A nanobody against a SufE family protein

A tryptophan on a helix of the SufE family protein from Sessilibacter corallicola offers a binder a broad aromatic face. Around it lie a tyrosine, a leucine, several basic side chains and two serine-bearing loops. The binder here is a nanobody, numbered sequentially along its chain. All structures and outcomes below are a model's predictions, not laboratory measurements.

Target sequence: MKAESQFFDMSAVDINQLHQAKGWQQKYKLLLRWGKLIQPDCAIRIDDFKLNACEANTWVKCTKLLENSDPILTIRFDSESSVVKGLGILILYHCHEKSFEAVRDFDLDGLMTDLQLTSHLSPSRVNGFLSLWTAVKSFCKHH

Starting nanobody: EVQLVESGGGLVQAGGSLRLSCVASGIGANVDNMAWYRQPPGNERDWVATILDIFTGYADSVKGRFTVSRDNAKNTLYLQMNSLEPEDTATYYCWDYDREIWGQGTLVTVSS

Folding the sequences together gives this model.
Amino acid sequence: MKAESQFFDMSAVDINQLHQAKGWQQKYKLLLRWGKLIQPDCAIRIDDFKLNACEANTWVKCTKLLENSDPILTIRFDSESSVVKGLGILILYHCHEKSFEAVRDFDLDGLMTDLQLTSHLSPSRVNGFLSLWTAVKSFCKHH
Amino acid sequence: EVQLVESGGGLVQAGGSLRLSCVASGIGANVDNMAWYRQPPGNERDWVATILDIFTGYADSVKGRFTVSRDNAKNTLYLQMNSLEPEDTATYYCWDYDREIWGQGTLVTVSS
Repeated sequence: MKAESQFFDMSAVDINQLHQAKGWQQKYKLLLRWGKLIQPDCAIRIDDFKLNACEANTWVKCTKLLENSDPILTIRFDSESSVVKGLGILILYHCHEKSFEAVRDFDLDGLMTDLQLTSHLSPSRVNGFLSLWTAVKSFCKHH
Repeated sequence: EVQLVESGGGLVQAGGSLRLSCVASGIGANVDNMAWYRQPPGNERDWVATILDIFTGYADSVKGRFTVSRDNAKNTLYLQMNSLEPEDTATYYCWDYDREIWGQGTLVTVSS
């Protein structure tokens, strides 16, 4: 029996629109719109899944599923910050329901550099968002 | 159900100052993630300033002259405009990122 894995539908997300957007404010317009796809997930809003480095209350639960002997990552993610949810779309789009190999090959730092999104956020928001990415990478490394 | 209402626009001489307000009202209203845009006569809406949670950003044309801020207790977004120039003449709109709605606009006219 598969674990509960899907709390959002990424079909509305088009990363090419993000690269083509004029300026960082338009990129945040798209990201915050897509962040609404991350619906509240009260089942993970507990201390066990809370990211301590994130100023806004943020929770993540990673699960490994095996599909034809391939480890597949599933992510449950929630935050009280619309901005953190918007940035989290980048991780979910590239990592949710992807093979562990694809997740390990994903270069978030390169993507964020290309999009130039972090220069308009405080260090605390950047570190909080990056703590989500660290949790995802750590899960795939140790499981 | 959330409505945004701008105010504070008017006629001002070049070099002058104005403070615009945008009040968010309705069930669930807040001003957490907001922006100011402006539409000069006969032109498209141009981005002016953004506030996301505690961060602010400005268009190059207004940096150093305009300041965006807010009062969460009053659900009000502000734009302080100093050293106004005739090129700042426009209808100014607030935008709510979370609800994806516009206000009705407030006209600012800067005379030389």

At the start, the binder's framework Trp47 and CDR2 residues Thr50 and Leu52 rest against target Trp24 and Tyr28. In CDR3, Trp95 and Tyr97 lie along target Lys29, while Asp53 in CDR2 and Glu100 in CDR3 pair with positive charges on the target.

The variant I54G+R99T is predicted to boost binding over the start and becomes the running best. In CDR2, Ile54 only grazes target Ser122, and glycine makes no lasting contact. In CDR3, Thr99 brushes target Lys36 much as arginine does. Removing a positive charge near that lysine may help, as may a more flexible loop, but the substitutions cannot be credited separately.

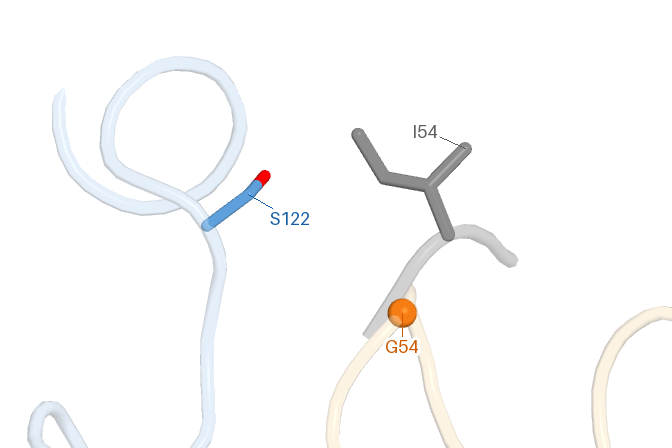
I54G near target Ser122, with the old side chain in gray, the new one in orange and target residues in blue. The close-ups each come from a single predicted structure, whose polar contacts are dashed; only those that persist from model to model count as bonds in the text.

With E100Q, computed binding goes down sharply. The binder's Glu100 forms salt bridges with target Arg33 and Lys36, whereas the variant cannot be placed reliably on the target. Glutamine keeps the shape of glutamate without its charge, so the charge appears to be what matters.

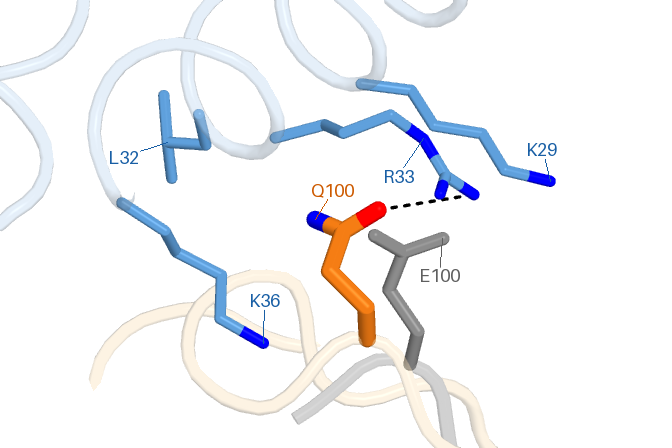
E100Q with target Lys29, Leu32, Arg33 and Lys36.

D98Y scores far below the running best. In CDR3, Asp98 hydrogen-bonds to target Ser82 and makes a backbone hydrogen bond to Lys36. With tyrosine, no dependable binding arrangement emerges, perhaps because a bulky neutral ring cannot fit this compact polar junction.

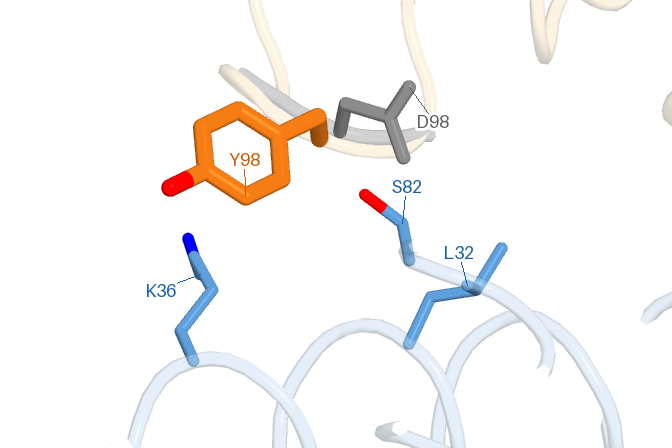
D98Y with target Leu32, Lys36 and Ser82.

D53F is predicted to diminish binding greatly. The binder's Asp53 lies against target Arg125 and forms a salt bridge with it. Phenylalanine has no charge to offer the arginine, which may be why the modelled complex becomes uncertain.

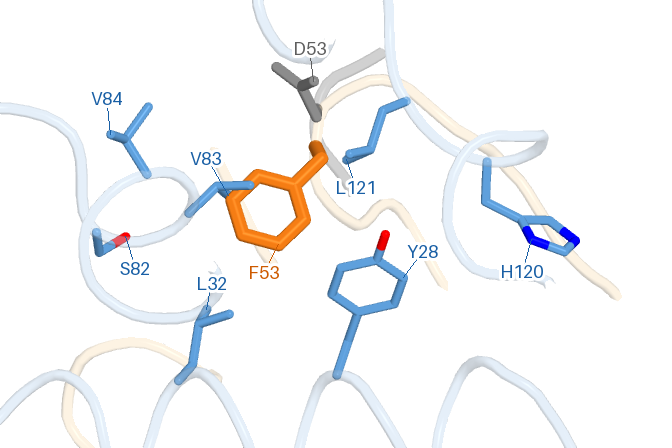
D53F laid onto the earlier design's pose, with target residues including Tyr28, Ser82, Val83 and Leu121.

Computed binding also goes down steeply with L52S. The binder's Leu52 packs against the ring of target Tyr28, and the serine variant finds no convincing position. A small polar side chain probably leaves this hydrophobic surface poorly covered.

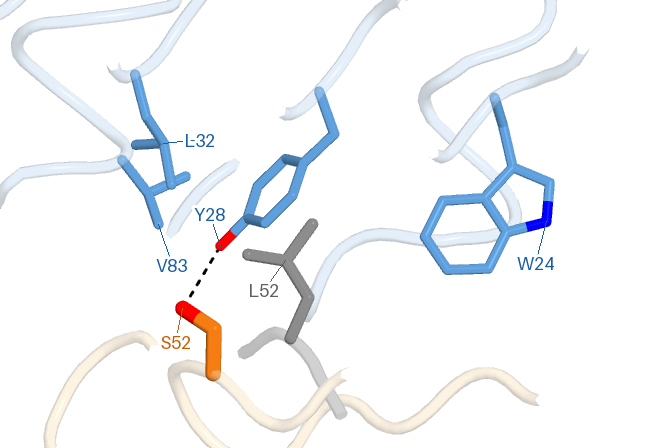
L52S with target Trp24, Tyr28, Leu32 and Val83.

N30S+T99N scores level with the running best and is not kept. Neither asparagine nor serine at CDR1 position 30 holds a contact with the target, and Asn99 skims target Lys36 as threonine does. Although the binder's Glu100 adds some packing against Lys36, both substitutions seem peripheral.

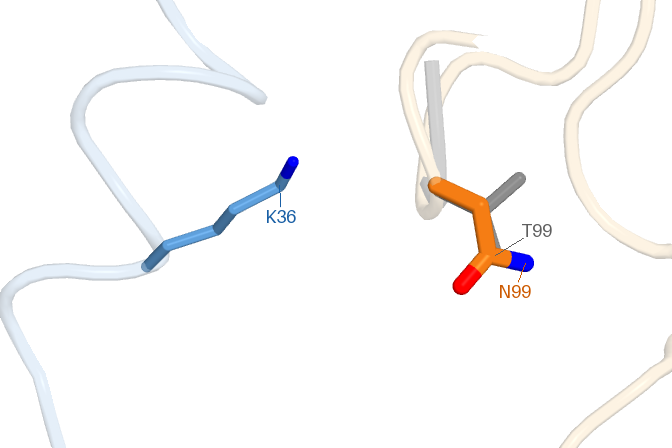
T99N beside target Lys36.

N33P is predicted to diminish binding. In CDR1, Asn33 sits against target Leu32, which proline scarcely reaches. Proline also restricts the backbone and lacks an amide hydrogen, so a change in loop shape could add to the loss.

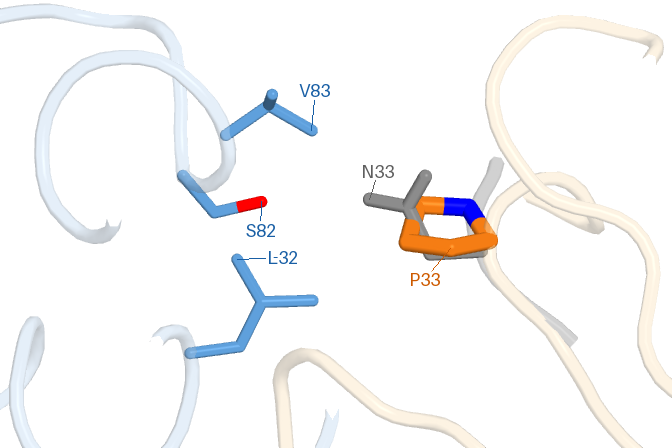
N33P with target Leu32, Ser82 and Val83.

L52F scores below the running best. Phenylalanine extends the contact from target Tyr28 to Trp24, Leu32 and Val83, and the binder's Tyr97 gains a hydrogen bond to the backbone of target Gln25. However, binder Asn33 loses Leu32. The larger ring may displace its neighbours, and more contacts need not mean a better fit.

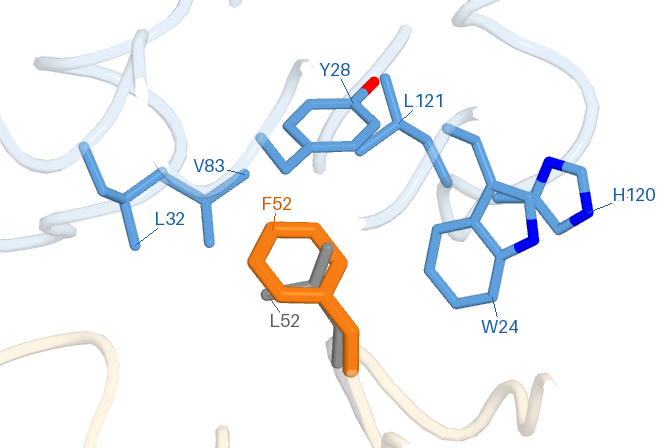
L52F with target residues including Trp24, Tyr28, Leu32 and Val83.

With D53H, computed binding goes down a long way. Histidine is polar but usually neutral, so it cannot replace aspartate in the salt bridge to target Arg125. As with phenylalanine, the nanobody's placement becomes unreliable.

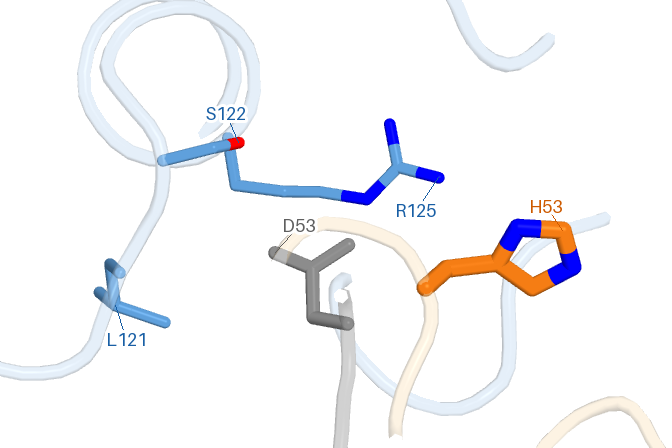
D53H with target Leu121, Ser122 and Arg125.

G57S scores above the running best and takes its place. Glycine at this CDR2 position hardly meets target Trp24, whereas serine packs against it. The binder's Leu52 and Asp53 also reach target Val83, suggesting that a small addition beside the tryptophan seats the whole loop more closely.

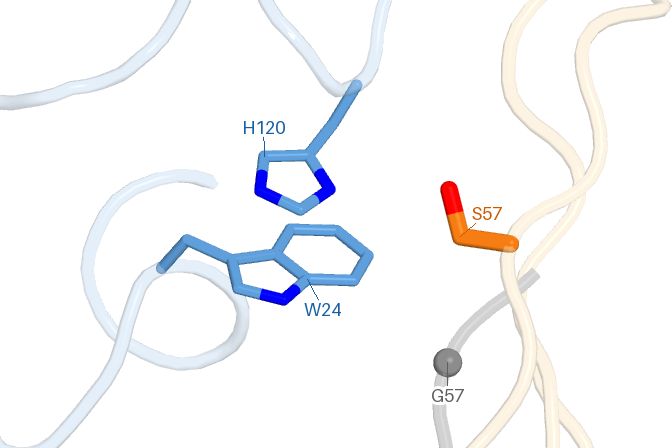
G57S with target Trp24 and His120.

T50V+Y97Q is predicted to diminish binding severely. In the running best, Thr50 touches target Trp24, and Tyr97 spans target Tyr28, Lys29 and Leu32. The variant yields no trustworthy complex. Losing the broad aromatic ring is a plausible cause, but valine also removes a hydroxyl, and neither substitution is tested alone.

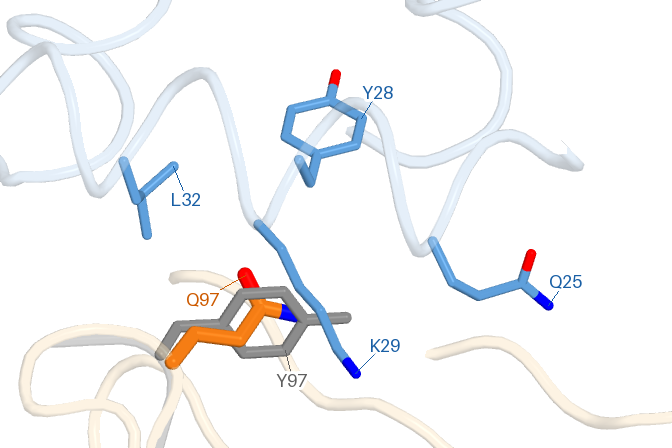
Y97Q laid onto the earlier design's pose, with target Gln25, Tyr28, Lys29 and Leu32.

T50G falls far below the running best. Without a side chain, position 50 loses contact with target Trp24. The binder's Leu52 picks up the tryptophan but leaves Val83, and framework Tyr37 packs against target Lys29. These shifts suggest a gap that the neighbours fill poorly.

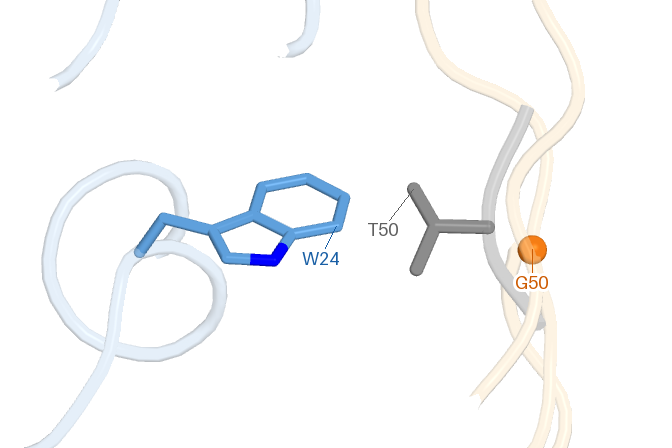
T50G beside target Trp24.

For D53S+F55Y, computed binding goes down. In CDR2, Tyr55 keeps phenylalanine's packing against target His120, Leu121 and Ser122 and adds a hydrogen bond to the backbone of Ser119. Ser53 still touches target Arg125, but gives up the salt bridge, a hydrogen bond to Ser81 and the Val83 contact. Those losses probably dominate, in keeping with the other neutral replacements at position 53.

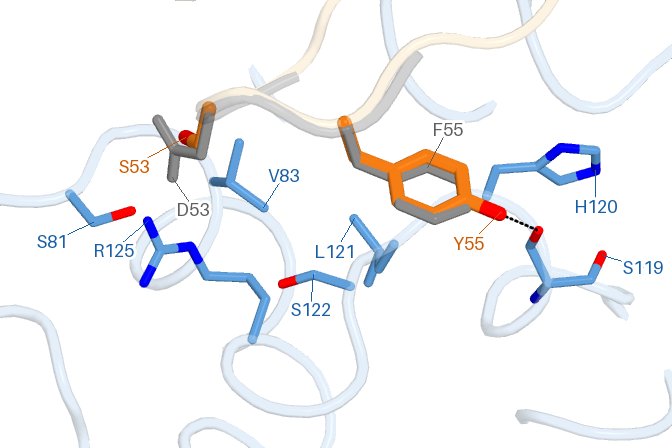
D53S+F55Y with target residues including Ser81, Ser119, His120, Leu121 and Arg125.

F55Y+E100A scores far below the running best. The nanobody has no well-defined placement, so the tyrosine's contacts cannot be judged. Alanine cannot form Glu100's salt bridges with target Arg33 and Lys36, and the similar result of E100Q alone makes this the likelier cause.

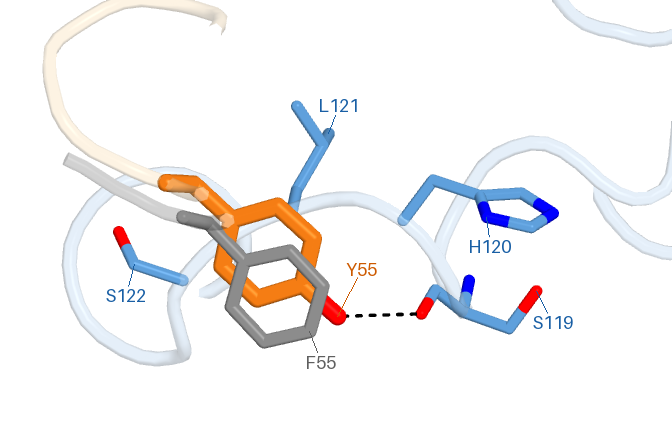
F55Y with target Ser119, His120, Leu121 and Ser122.

L52I is predicted to diminish binding heavily. Isoleucine keeps target Tyr28 but loses Val83, as does the binder's Asp53. Binder Asn33 trades its packing on target Leu32 for a hydrogen bond to Ser82. Branching nearer the backbone may disturb the fit, though these modest shifts do not fully explain so large a drop.

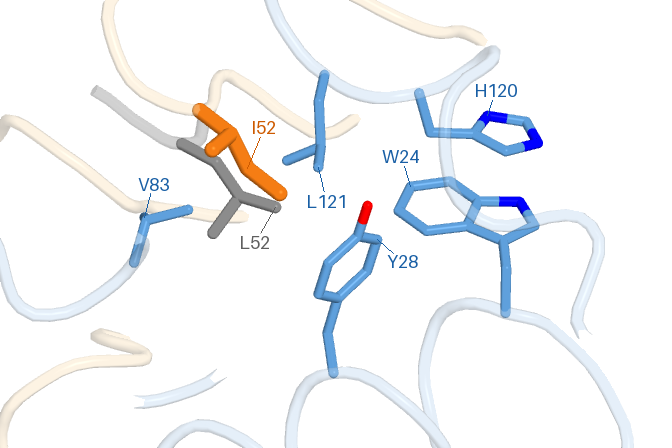
L52I with target residues including Trp24, Tyr28 and Val83.

With D53E, computed binding goes up, and the variant becomes the running best. Glutamate keeps the salt bridge to target Arg125 and the hydrogen bond to Ser81, and adds hydrogen bonds to the backbone of Ser82 and Val83. Its extra methylene apparently brings the carboxylate within reach of that backbone. This seems to outweigh the loss of binder Tyr37's hydrogen bond to target Lys29 and of Leu52's contact with Val83.

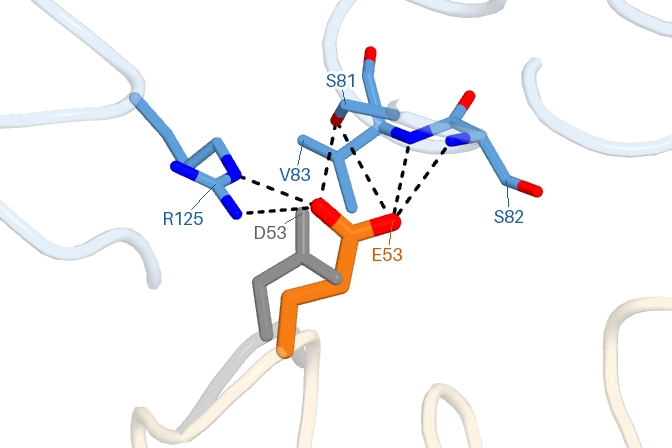
D53E with target Ser81, Ser82, Val83 and Arg125.

The best design overall carries D53E+I54G+G57S+R99T. It scores far above the start, and its interface is predicted with confidence.

Final nanobody: EVQLVESGGGLVQAGGSLRLSCVASGIGANVDNMAWYRQPPGNERDWVATILEGFTSYADSVKGRFTVSRDNAKNTLYLQMNSLEPEDTATYYCWDYDTEIWGQGTLVTVSS

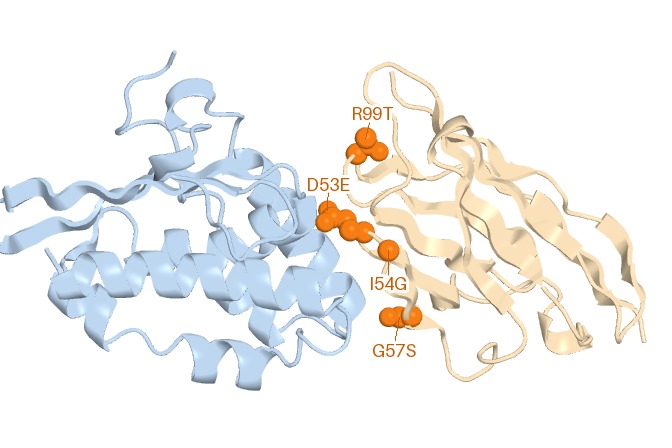
The final complex, with the target in pale blue, the binder in pale orange and side chains that differ from the start as orange spheres.

Against this target, the predictions favor a closely fitted hydrophobic centre flanked by acidic side chains. Binder position 53 does best with glutamate, which pairs with target Arg125 and reaches the backbone of Ser82 and Val83. Glu100 suits target Arg33 and Lys36, and the compact Asp98 suits Ser82 and Lys36. In the centre, the preference is for leucine at 52 against target Tyr28, small side chains such as Thr50 and Ser57 against Trp24, and Asn33 against Leu32. Binder Trp47, Phe55, Trp95 and Tyr97 supply aromatic packing, though none is tested alone, while positions 30, 54 and 99 hardly engage the target.

The predictions argue against neutral residues at 53 or 100, a bulky ring at 98, glycine at 50 and proline at 33. At position 52, being hydrophobic is not enough, since both phenylalanine and isoleucine score below leucine.